A minibinder against a single-stranded DNA-binding protein

An isoleucine on a strand of the target, a single-stranded DNA-binding protein from the Terrabacteria group, meets both helices of this 66-residue minibinder. Around it lies a hydrophobic patch bordered by charged side chains. Every structure and outcome here is computed, and none comes from a binding measurement.

Target sequence: MLNKVILIGRLTRDPDYRSTPSNVSVCTFTLAVDRNFTNQQGEREADFIPIVTWRNLADTCHRYLSKGRLVAVSGRLQTRSYEGNDGQKRYVTEVVADEVRFLERSTTSTQGEGFPHNPAGSSPAPGFEPIDEEDDELPF

Starting binder: SHMSEKEIRIAQLRAIIAQIERAIKYAEEKMKEAAGKDPEELRALISIKEFLLELLRKYERELAAQ

Here is the predicted structure of the unmutated complex.
Amino acid sequence: MLNKVILIGRLTRDPDYRSTPSNVSVCTFTLAVDRNFTNQQGEREADFIPIVTWRNLADTCHRYLSKGRLVAVSGRLQTRSYEGNDGQKRYVTEVVADEVRFLERSTTSTQGEGFPHNPAGSSPAPGFEPIDEEDDELPF
Amino acid sequence: SHMSEKEIRIAQLRAIIAQIERAIKYAEEKMKEAAGKDPEELRALISIKEFLLELLRKYERELAAQ
């Protein structure tokens, strides 16, 4: 069986972050993913895909993502059901992310801020670095 | 049409690799559109393409181990 999803899109709003009663981090957001065609007015429409992240990935996404950020997601589709107020069974389809890639923005727009200069001290997303890491003051 | 577990996994990996390759092509097209216009978006797309290449290599290694 195969269930693999790879998406590139932008966040429609800031992520929603929660901790479960068992103290497990969950972070959710919606990606706007462009379709591969245009409508009758020459505009490219988007699909709005709910993304769920867990544990360390959830902490990273909550810390670094915001409305409008461009990301890549690798994960799987998952359905869940619940009973609505009218007694009918309802279904939600989500992407549970295994990996999320984005460009980490520099927390220093001109110069180093407080310690640590490296914002990924506890970050589980290695390889997410500002492209302009080469500022003229070294973070040590 | 009876397939072994190994043959099923090979087919899965090839499908994943093909999807990653399409995502890389999309990122490259978007990089061309951003070039000279939106340097922050271009930098983000470069990082995304690097990620997709890492992911491609991961699944290619798994395929080779089958």

That isoleucine is target I8. In the starting model, binder helix 1 runs along target L2, K4, I6 and I8. Helix 2 covers target I8, L70, V71, A72 and L103 and forms salt bridges with target R10, R101 and R105. Each step makes substitutions in the reference, meaning the best design so far, and is compared with it.

Step 1. If M3P+S47T is engineered into the binder, the target is predicted to find it a much tighter partner. Binder position 3, in a loop, makes no lasting contact as either residue. On helix 2, S47 has a backbone hydrogen bond to target R101, whereas T47 rests against that arginine. The added methyl group may improve the fit, but its effect cannot be separated from the proline's. Both substitutions enter the reference.

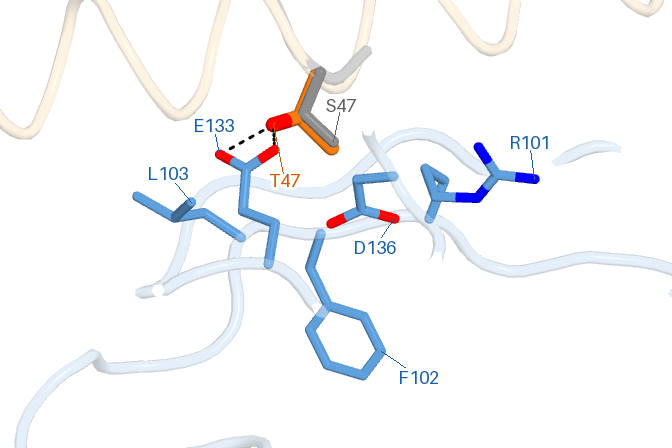
S47T near target R101, F102 and L103, with the old side chain gray, the new one orange and target residues blue. The close-ups each come from a single predicted structure, whose polar contacts are dashed; the description keeps to bonds found in a majority of the models.

Step 2. With L55Q, the binder is predicted to bind far less readily, and the reference stands. L55, on helix 2, only grazes target S74 and E99, yet the variant has no reliable bound model. So light a contact does not explain the loss; the leucine may help keep the interface nonpolar or hold the helices together.

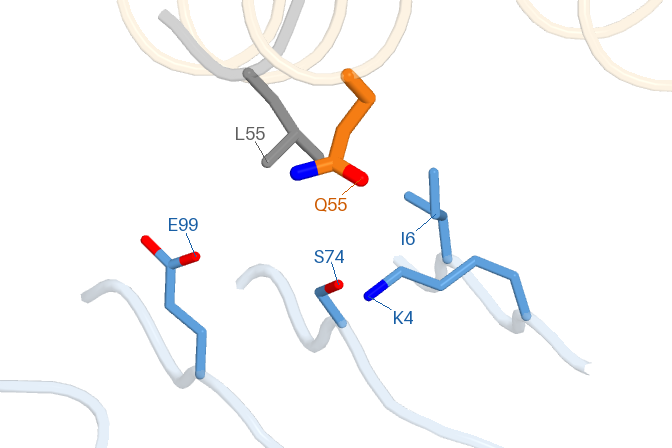
L55Q with target K4, I6, S74 and E99.

Step 3. I20D counts as a heavy loser for predicted binding and is dropped. I20, on helix 1, lies against target I6, and the aspartate variant cannot be placed with confidence. Burying a carboxylate against a hydrocarbon side chain is costly, which probably accounts for the result.

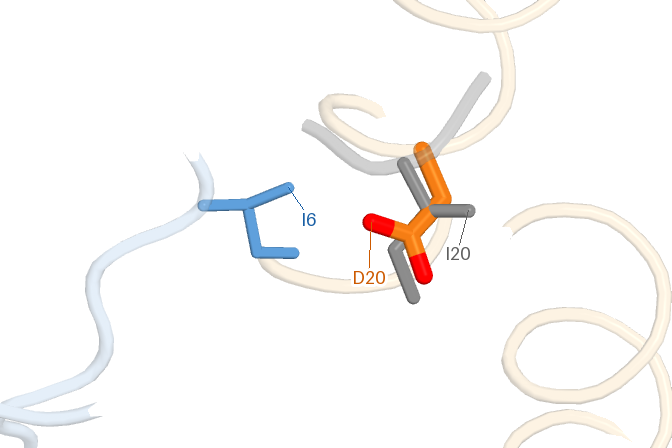
I20D, overlaid on the earlier design's pose, beside target I6.

Step 4. Q19F+E41A likely disfavors complex formation strongly, by prediction, and is not kept. In the reference, Q19 on helix 1 touches target I6, and E41 on helix 2 forms a salt bridge with target R10. The variant yields no dependable complex. The ring may crowd the target strand, and alanine cannot pair with arginine; either could be responsible.

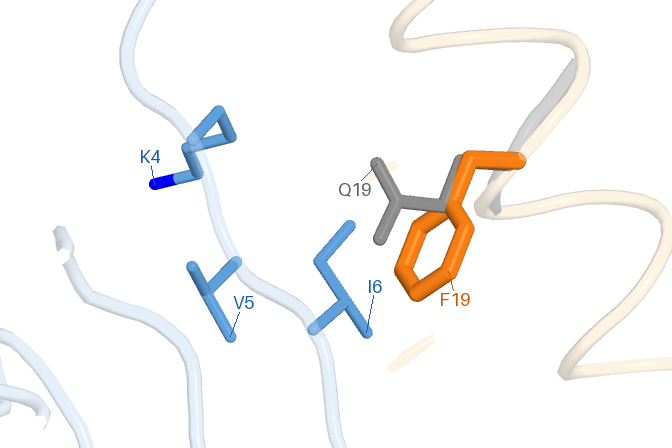
Q19F, overlaid on the earlier design's pose, with target K4, V5 and I6.

Step 5. Predicted binding after Q12M+L55Y is sharply reduced, so the reference stays. Q12, on helix 1, sits against target L2, while L55 skims target S74 and E99. No convincing pose emerges for the variant. Tyrosine may be too large at position 55, where glutamine also fared badly, but the methionine could contribute too.

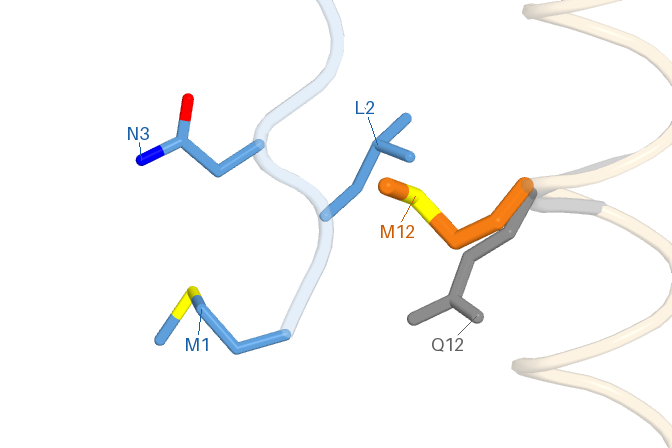
Q12M, overlaid on the earlier design's pose, with target M1, L2 and N3.

Step 6. If Y59F is introduced, the target is expected to find the binder a much looser partner, and the reference is unchanged. Y59, on helix 2, lies against target K4 and hydrogen-bonds to it. Phenylalanine lacks only the hydroxyl, yet the binding mode becomes uncertain, which suggests that this hydrogen bond is an important anchor.

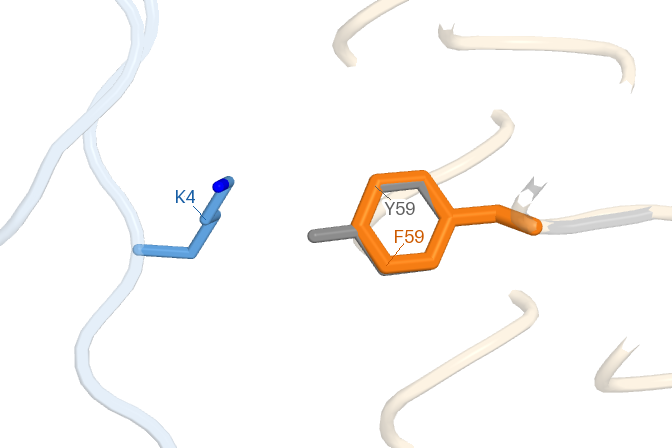
Y59F, overlaid on the earlier design's pose, beside target K4.

Step 7. Carrying K58R, the binder is predicted to bind more readily. K58, on helix 2, has no persistent target contact, but R58 forms a salt bridge with target E99. The charge is the same, so the gain plausibly comes from arginine's longer reach and its broad guanidinium group, which pairs well with a carboxylate. R58 joins the reference.

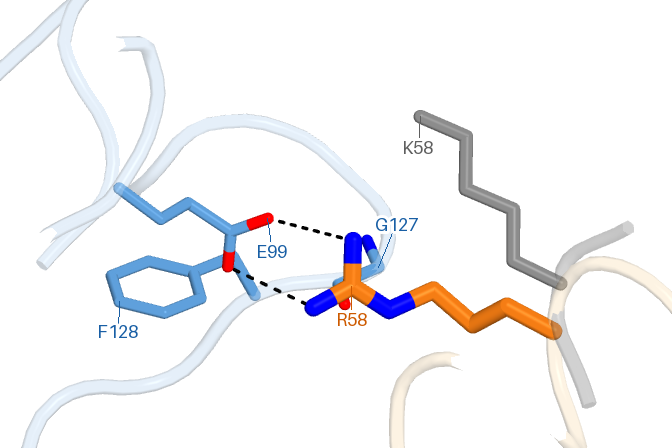
K58R with target E99, G127 and F128.

Step 8. A23K rates as a large loss for predicted binding and is not adopted here. A23, on helix 1, makes only glancing contact with target I6 and I8, and the lysine variant has no trustworthy bound pose. A long, charged side chain is evidently hard to accommodate in this particular design, though the contacts do not show why.

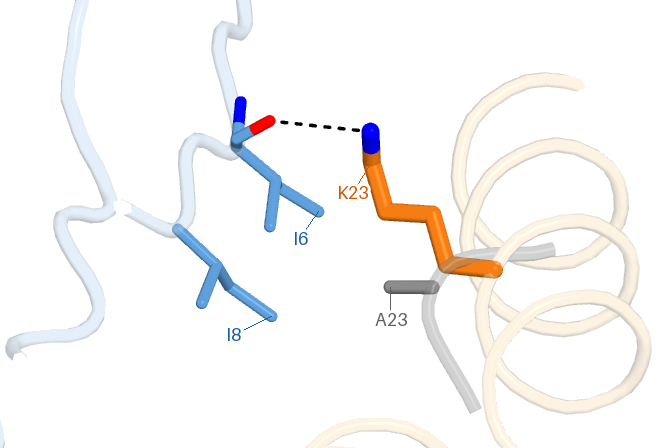
A23K with target I6 and I8.

Step 9. M31I likely leaves complex formation about unaffected, by prediction, and the reference keeps M31. Neither residue at this helix 1 position holds a contact with the target. Elsewhere, a hydrogen bond from binder Y26 to target D34 disappears, apparently at little cost.

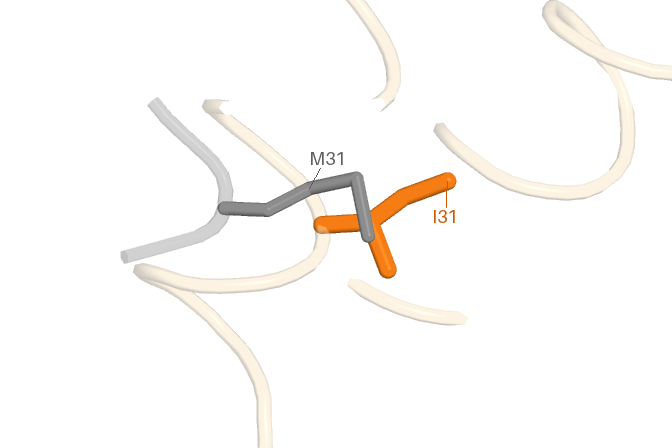
M31I, with no target residue close enough to be drawn.

Step 10. Predicted binding after E40D+I48L is greatly reduced, and the pair is discarded. Both positions are on helix 2: E40 lies along target R105 in a salt bridge, and I48 nestles among target I8, L70, V71 and A72. The variant finds no reliable pose. Aspartate may fall short of the arginine, or leucine's different branching may fit the patch poorly.

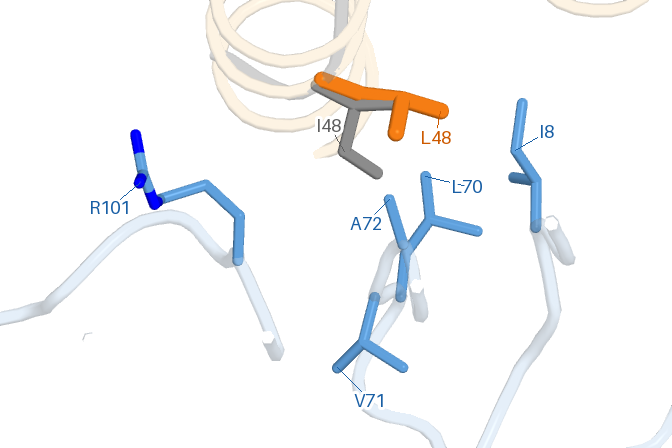
I48L, overlaid on the earlier design's pose, with target I8, L70, V71, A72 and R101.

Step 11. If I20Y+I48V+Y59W is built in, the target is predicted to find the binder a far looser partner, so the reference holds. The original residues meet target I6, the patch around A72, and K4, respectively; the variant's placement is uncertain. Tyrosine adds bulk, valine fills less space, and tryptophan lacks the hydroxyl that bonds to K4. Any of these could do the damage.

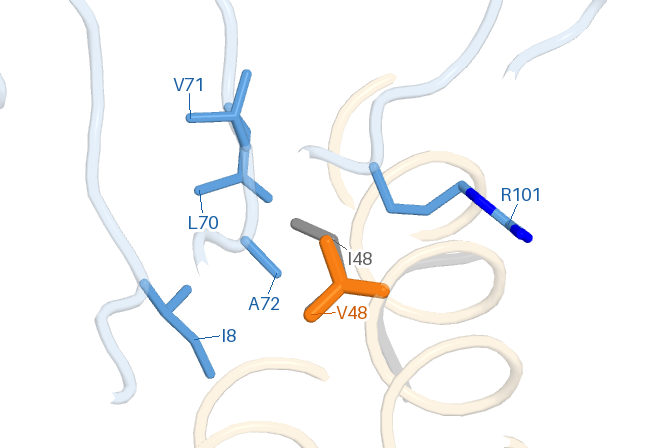
I48V with target I8, L70, V71, A72 and R101.

Step 12. With E5A+A23K+R43E, the binder is predicted to bind more readily, and all three substitutions enter the reference. Where A23 only brushed target I6 and I8, K23 lies across both and hydrogen-bonds to the I6 backbone. Binder Q19 also gains a hydrogen bond to that backbone. Position 5, on helix 1, stays out of contact, and position 43, on helix 2, touches target L103 as either residue.

A23K alone fared very badly in step 8, so its effect depends on one or both companions. Perhaps R43E offsets the added positive charge on a binder that faces several target arginines, but no variant isolates this.

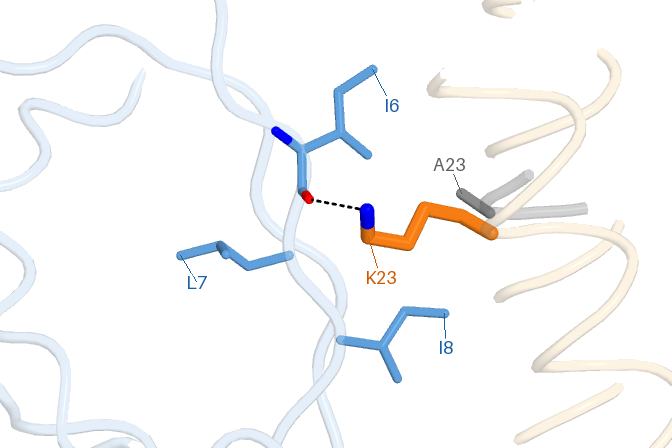
A23K with target I6, L7 and I8.

Step 13. E40N+R58K comes out a heavy loser for predicted binding and is set aside. The reference has salt bridges from E40 to target R105 and from R58 to target E99, while the variant cannot be positioned reliably. Asparagine removes one charge, and lysine reverses the gain of step 7. Since earlier designs hold a pose with K58, E40N may well contribute.

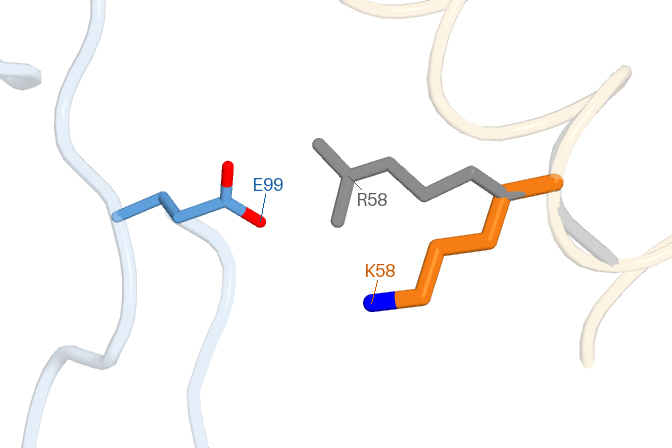
R58K, overlaid on the earlier design's pose, beside target E99.

Step 14. I16N likely disfavors complex formation by a wide computed margin, and the reference stays. I16, on helix 1, fits against target L2 and K4; with asparagine, no credible complex is found. A small polar amide is probably a poor match for the leucine and the hydrocarbon stem of the lysine.

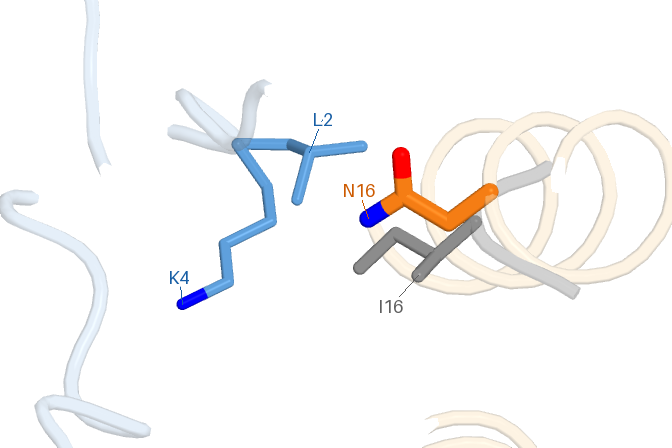
I16N with target L2 and K4.

Step 15. Predicted binding after I16L+F51I is much reduced, and neither is kept. I16 meets target L2 and K4, and F51, on helix 2, spreads over target A72, E99 and R101. The variant has no well-defined pose. Both replacements are hydrophobic, so shape probably matters, whether through altered branching at 16 or the loss of the flat ring at 51.

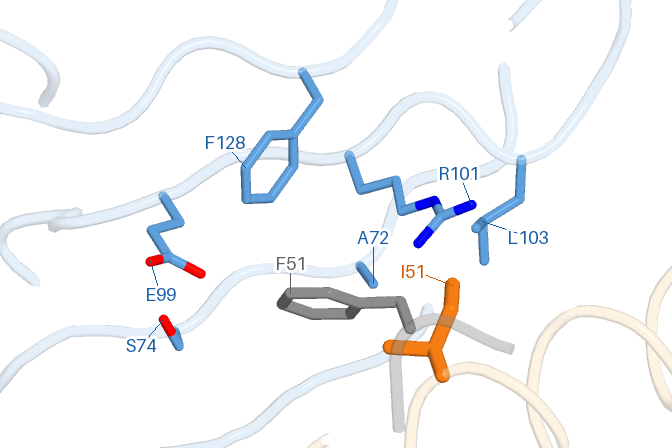
F51I with target A72, S74, E99, R101, L103 and F128.

Step 16. If L52A is made, the target is predicted to find the binder a much looser partner, and the reference is retained. L52, on helix 2, is only lightly in touch with target I6 and I8, yet the alanine variant has no dependable pose. The contacts say little here; truncation may leave a cavity beneath neighboring interface residues.

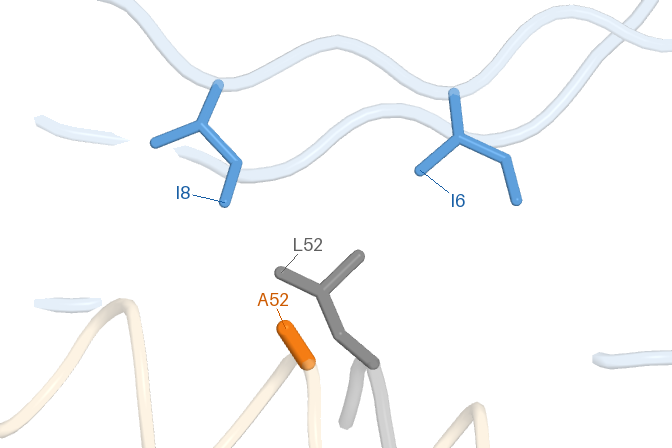
L52A with target I6 and I8.

The best design is the one from step 12, carrying M3P+E5A+A23K+R43E+S47T+K58R. It is predicted to bind far better than the start, with a confidently modelled interface.

Final binder: SHPSAKEIRIAQLRAIIAQIERKIKYAEEKMKEAAGKDPEELEALITIKEFLLELLRRYERELAAQ

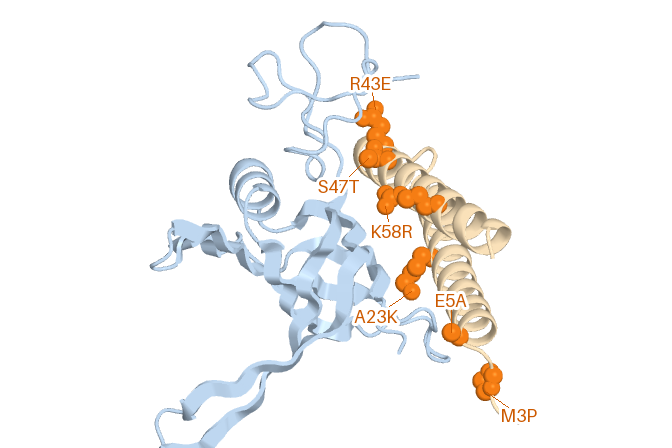
The final complex, with the target pale blue, the binder pale orange and side chains that differ from the start as orange spheres.

The predictions favor a closely fitted hydrophobic center: binder I16 against target L2 and K4, I20 against I6, I48 among I8, L70, V71 and A72, and the F51 ring over A72, E99 and R101. They also favor leucines at binder positions 52 and 55, despite their slight contact.

Around that center, the favored side chains answer the target's polar groups: Y59 offers a hydroxyl to K4, R58 reaches E99, and glutamates at 40 and 41 pair with R105 and R10. Binder Q19 and K23 hydrogen-bond to the target backbone at I6, although K23 is favored only alongside E5A+R43E. T47, introduced with P3, lies against target R101.

The predictions argue against polar residues at binder positions 16, 20 and 55, truncation at 52, and removal of the Y59 hydroxyl. Even conservative changes at 16, 40, 48 and 51 call for caution, though these were tested only in combinations.